A protein surface that mixes oily side chains with polar and charged ones poses a double problem: a binder must cover the nonpolar groups without stranding the others away from water. The target here, a bacterial FeoA domain protein, presents such a mixture, largely on loops. Structures and binding outcomes alike come from computation, and none is an experimental measurement.

Target sequence: MNNNSNEKHEHMNSEEDSSSGSAFPLTFASEGQKVRIVALKGGRGFQERLISMGFNAGDEIEIVQSRQQGSVLVASEGGRYILGGGMAQKIMVVQI

The binder is a nanobody, numbered sequentially along its chain, as is the target.

Starting sequence: QVQLVESGGGLVQAGGSLRLSCAASGFTGRVSIMAWYRQAPGKEREWVAAIFTGDGSTRYADSVKGRFTISRDNAKNTVYLQMNSLKPEDTAVYYCNVYELTRSGTIEDYWGQGTQVTVSA

In silico complex, binder last:
């Protein structure tokens, strides 16, 4: 549950010390960081592809390695996956 | 309307420096993250650097660590990329990418048109 989840979609109008800066694209995560997926961006077809690969809102993942060209190696309950930079940019996460 | 205007690209010899700027305007919400990406011919666009406006923290792709510095003007929504010790493999179109926390609580991102950086041997 999020303290701000019950009004204009998560109550992000206070200064940055609330949770306005908590969500970011997976691309910007550091190696070893654990994150939770909060949203998938992009078109419906792209989102369905990510979901079929096992990346859903609520899932927790760990960044194993930042790779060249913006791709990232992540670990989830289903295994390890290389996500291209275009995919990683569209996976919005929060640090856990 | 959100507008992102990049500038500062150009032709430079290897070992040289360039400073890119991106002026961002037209936001009704709060800018939360400002970032740079680049795309070389025949390659996918790749992330270069990001700065979080809340705490000022920065992150860099490994290929540019120690050579590139991202910064912002606190009074404006303007982000900079200082690029030192440039190499031919840094040749690319550089794009500004900005994330907005909208008044409705959603997170939207925007892209500039890009500025060409060419590093000659």

At the outset, the nanobody's Ile33, Trp47, Ala50, Phe52, Arg59 and Tyr99 gather around target Phe28. From the third binding loop, CDR3, Tyr99 and Ile107 reach target Met92, and Asp109 forms a salt bridge with target Lys41.

Round 1 tries I33L, which is predicted to diminish binding. Ile33, in CDR1, lies against target Phe24 and Phe28, whereas the leucine variant yields no reliable bound structure. The two side chains are isomers, so branching close to the backbone may matter here. The starting design is retained.

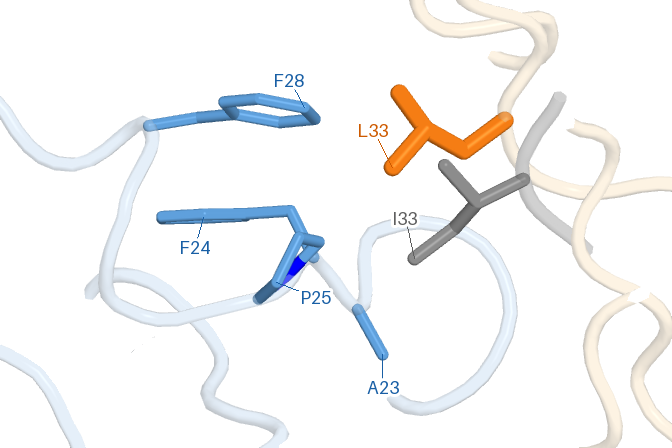
I33L near target Phe24 and Phe28, with the old side chain gray, the new one orange and target residues blue. Throughout, dashed lines are the polar contacts of just the one model drawn; a bond that most other predictions lack is treated as absent in the text.

Round 2 brings I33V/I107F, and the pair is predicted to boost binding greatly. Valine keeps both the early branch and the contacts with the target's two phenylalanines. Phe107 retains isoleucine's contacts with target Ala23 and Met92 and extends to Val38, Ala39 and Lys41, suggesting that a broad ring covers this patch more fully. This round cannot divide the credit, and both changes enter the best design so far.

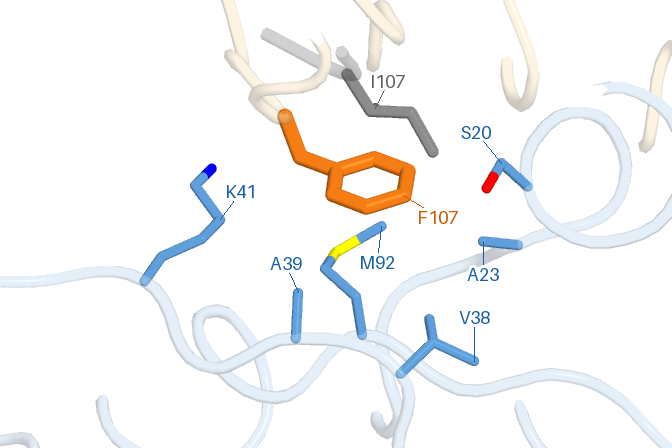
I107F among target Ala23, Val38, Ala39, Lys41 and Met92.

In round 3, F52L/D109E is predicted to diminish binding. The nanobody docks differently. In CDR2, Leu52 still meets target Phe24 and Phe28 and adds Pro25, but has no aromatic face to offer them. The longer Glu109 only grazes target Lys41, so the salt bridge is gone. Either loss could be responsible, and the pair is dropped.

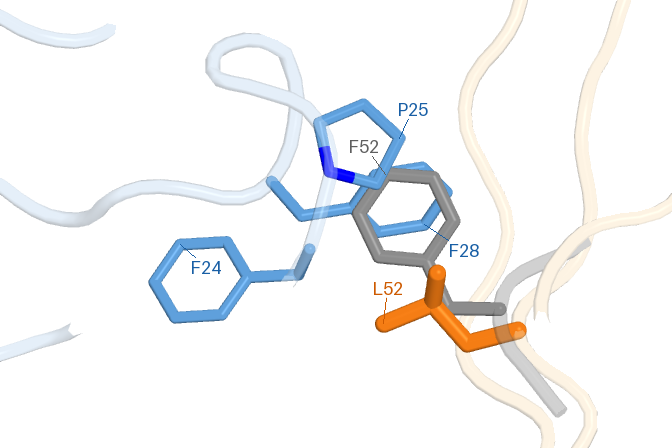
F52L beside target Phe24, Pro25 and Phe28, with the old binder laid onto the new pose.

R59L/E108Y, in round 4, also diminishes predicted binding. Arg59 of CDR2 hydrogen-bonds to target Ser66 and to the backbone of Phe28 and Ala29. Leucine can still rest on Phe28, but its side chain makes no hydrogen bonds. In CDR3, Tyr108 exchanges a faint contact with target Lys41 for packing on Gly42. The lost polar network is a plausible cause, though untested alone, and neither change stays.

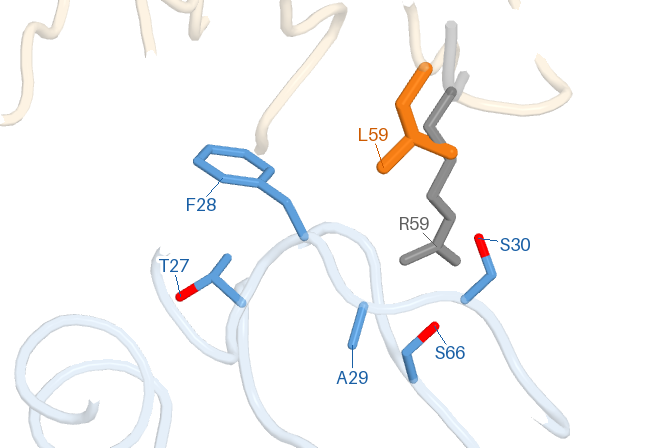
R59L near target Phe28, Ala29, Ser30 and Ser66.

Round 5 tests F107R, for which the model predicts sharply diminished binding. No dependable complex emerges. Arginine would bring a positive charge onto a largely nonpolar patch and close to target Lys41, probably a poor exchange for the ring. Phe107 remains.

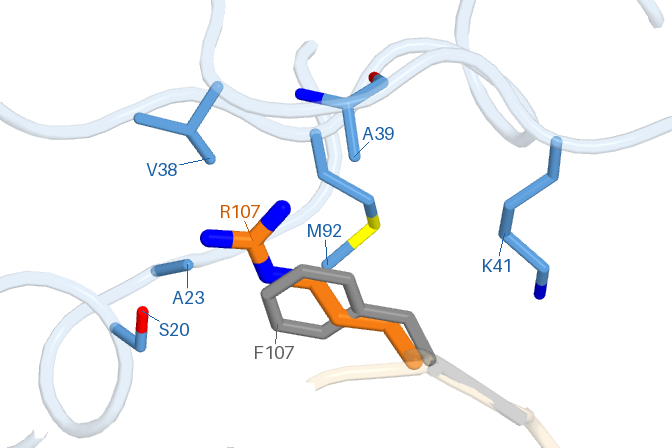
F107R laid onto the earlier pose, near target Ala23, Val38, Lys41 and Met92.

With N97S, round 6 is predicted to diminish binding. Asn97, at the base of CDR3, only brushes target Phe28, and serine has no consistent contact. The binder's Tyr99 moves from target Met92 to Phe28, hinting at an indirect effect, but the contacts do not clearly explain the result. Asparagine is kept.

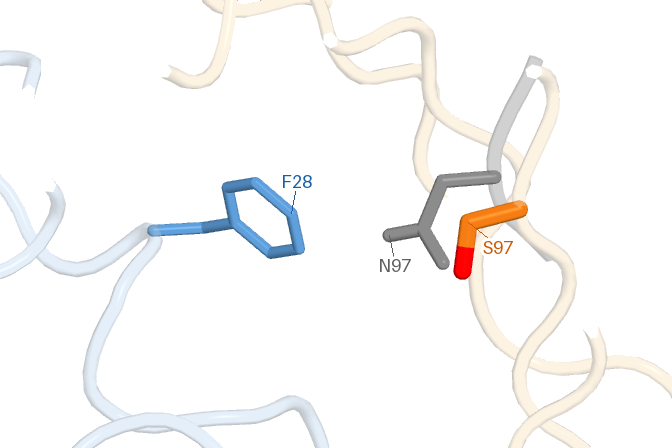
N97S near target Phe28.

Round 7 combines S32F/D109E, and predicted binding is much diminished. Ser32, in CDR1, hydrogen-bonds to the backbone of target Ala23; phenylalanine replaces that bond with packing on Ala23 and Met92. Glu109 again fails to form the salt bridge, and the framework's Glu46 loses its hydrogen bond to target Gln68. The ring may be too bulky, or the missing charge pair may dominate. Both changes are discarded.

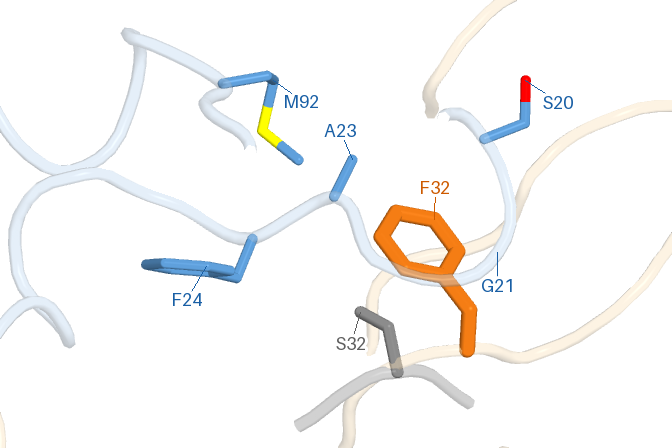
S32F near target Gly21, Ala23 and Met92.

E108D, in round 8, is predicted to leave binding essentially unchanged. Either acid only skims target Lys41, so the length of this side chain seems to matter little. The best design so far keeps glutamate.

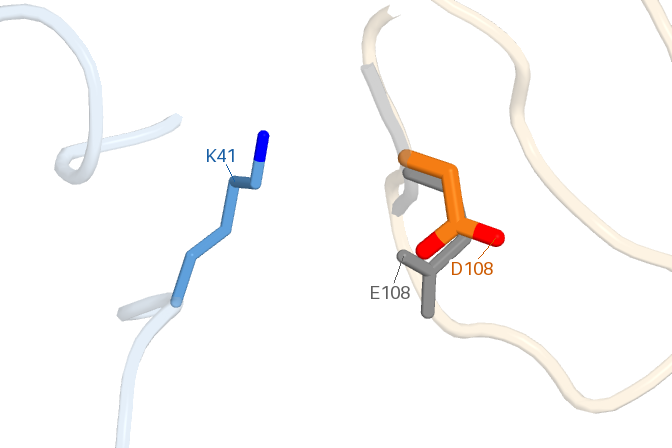
E108D beside target Lys41.

Round 9 makes R30K, with no appreciable effect on predicted binding. Arg30, in CDR1, rests on target Gly21, while lysine finds no steady partner. That contact appears dispensable, although the change offers no gain and is not adopted.

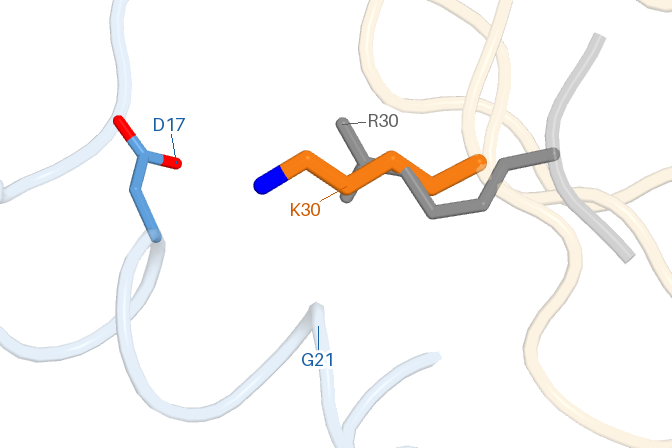
R30K near target Asp17 and Gly21.

In round 10, S32G/F107L is predicted to diminish binding severely. Glycine gives up the hydrogen bond to target Ala23 and scarcely reaches Ser22. Leu107 keeps target Ala23 and Met92 but leaves Val38, Ala39 and Lys41, and the nanobody shifts. Both changes shrink the contact surface, a likely reason for the decline, and neither is kept.

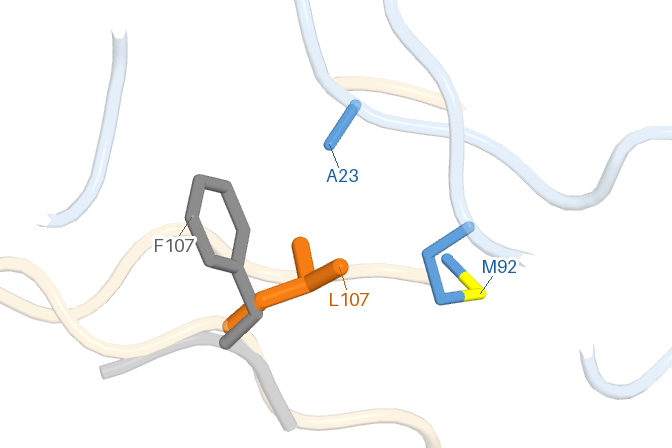
F107L near target Ala23 and Met92, with the old binder laid onto the new pose.

Round 11 pairs Y99F/F107I, greatly diminishing predicted binding. Without the hydroxyl, Phe99 still packs on target Pro25 and Met92 and adds Phe28. Ile107 makes a backbone hydrogen bond to target Lys41 but no longer packs on Val38, Ala39 or Lys41. The reduced coverage at 107 is the more evident loss, though the hydroxyl's role is unresolved. The pair is set aside.

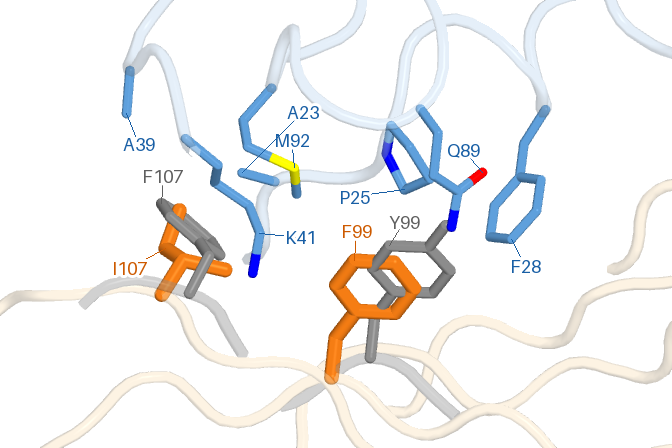
Y99F/F107I near target Ala23, Pro25, Phe28, Lys41 and Met92.

S32L, in round 12, is predicted to boost binding. Leucine trades serine's hydrogen bond for packing on target Gly21 and Ala23, and the binder's Tyr99 adds Phe28 to its contacts. These small target residues leave the backbone accessible, and covering it with a medium-sized nonpolar group apparently outweighs the lost bond. Leu32 joins Val33 and Phe107 in the best design so far.

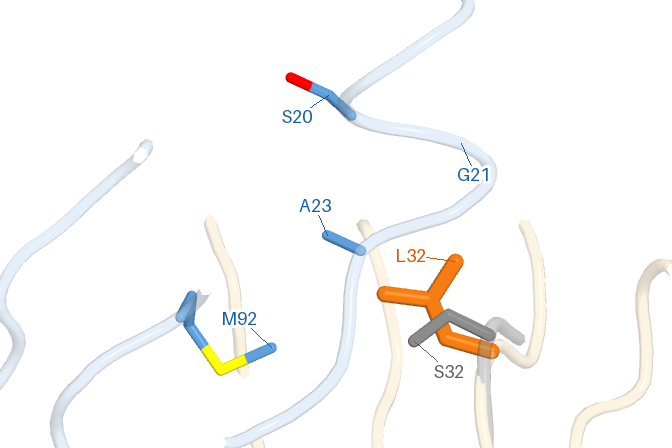
S32L beside target Gly21 and Ala23.

Round 13 introduces A35D/F52Y, and the prediction is heavily diminished binding. Ala35, in CDR1, sits against target Phe28; aspartate instead hydrogen-bonds to target Gln89 in a different docking arrangement. Tyr52 retains the contacts with target Phe24 and Phe28. A charge beside the Phe28 ring is the likelier culprit, but the added hydroxyl cannot be cleared. Neither change is carried forward.

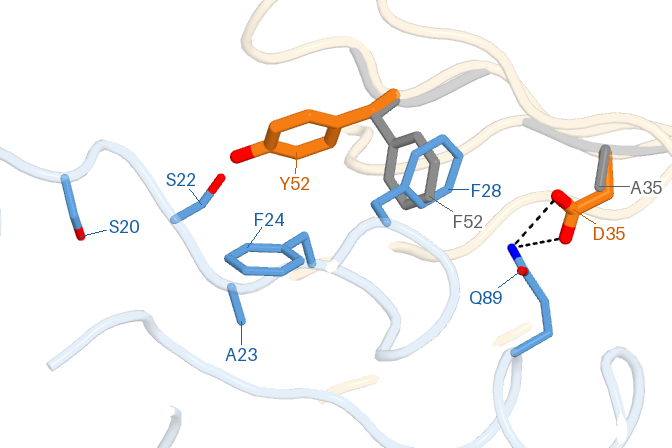
A35D/F52Y near target Phe24, Phe28 and Gln89, with the old binder laid onto the new pose.

For A50H/Y99R, in round 14, predicted binding is likewise far diminished. The model finds no convincing way to dock the variant. Ala50, in CDR2, and Tyr99 both touch target Phe28, so histidine may crowd that ring while arginine puts a charge into nonpolar surroundings. Their effects cannot be separated, and both are rejected.

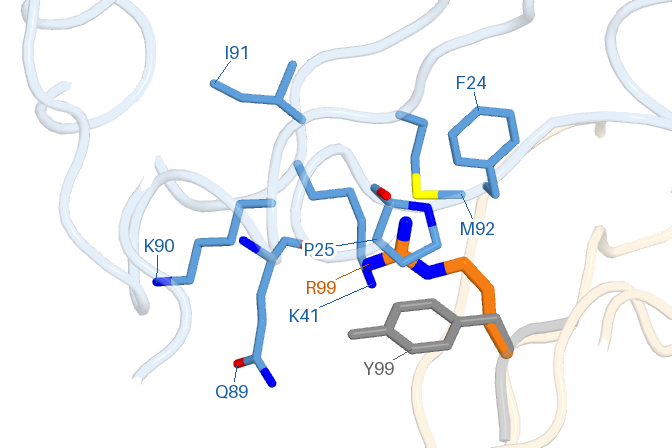
Y99R laid onto the earlier pose, near target Pro25, Lys41, Gln89 and Met92.

Round 15 tries Y99I alone, which is predicted to diminish binding substantially. Tyrosine spans target Pro25, Phe28 and Met92, but isoleucine reaches only Pro25. The binder's Trp47 also loses a hydrogen bond to the backbone of target Arg67. Nonpolar character seems insufficient without the reach of a ring, and Tyr99 stays.

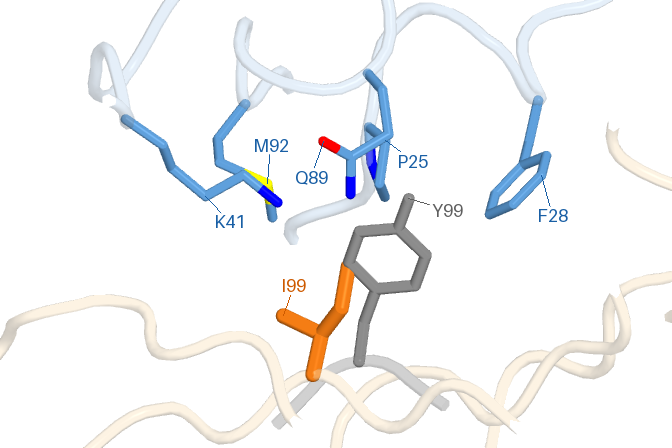
Y99I near target Pro25, Phe28 and Met92.

In round 16, F107I greatly diminishes predicted binding. Phe107 by now covers target Ser20, Ala23, Val38, Ala39, Lys41 and Met92. Isoleucine packs only on Met92, and a backbone hydrogen bond to Lys41 does not compensate. The nanobody shifts, and its Trp47 loses hydrogen bonds to target Arg67 and Gln68. This single reversal shows that the ring matters in its own right, so it is retained.

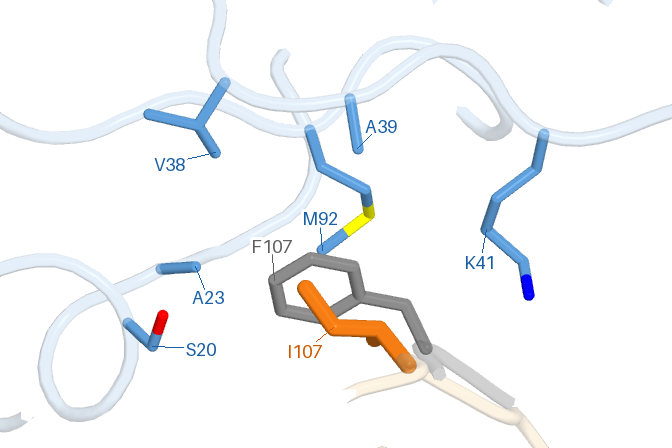
F107I among target Ser20, Ala23, Val38, Ala39, Lys41 and Met92.

The best design overall comes from round 12. It carries S32L/I33V/I107F and is predicted to bind far more strongly than the start, through a confidently modelled interface.

Final sequence: QVQLVESGGGLVQAGGSLRLSCAASGFTGRVLVMAWYRQAPGKEREWVAAIFTGDGSTRYADSVKGRFTISRDNAKNTVYLQMNSLKPEDTAVYYCNVYELTRSGTFEDYWGQGTQVTVSA

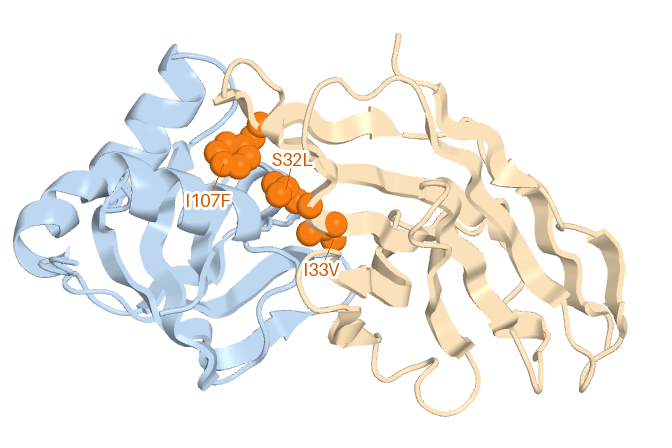
The final complex, with the target pale blue, the binder pale orange and side chains that differ from the start as orange spheres.

For this target, the predictions favor broad nonpolar coverage with polar contacts at its edges. The clearest preferences are for phenylalanine at binder position 107, over the patch around target Val38 and Met92, and an aromatic ring at 99, bridging target Pro25, Phe28 and Met92. Leucine suits position 32, against target Gly21 and Ala23, and a β-branched residue suits 33, against target Phe24 and Phe28.

Evidence from paired changes also favors keeping the binder's small Ala35 and Ala50 and aromatic Phe52 around target Phe28, along with Arg59 for hydrogen bonding and Asp109 for the salt bridge to target Lys41. The framework's Trp47 contributes packing and hydrogen bonds but is never varied. Asn97 is preferred to serine, while positions 30 and 108 tolerate the like-charged replacements tried. The predictions argue against replacing the rings at 99 and 107 with aliphatic side chains, placing leucine at 33, or bringing charge or extra bulk onto the nonpolar surface around target Phe28.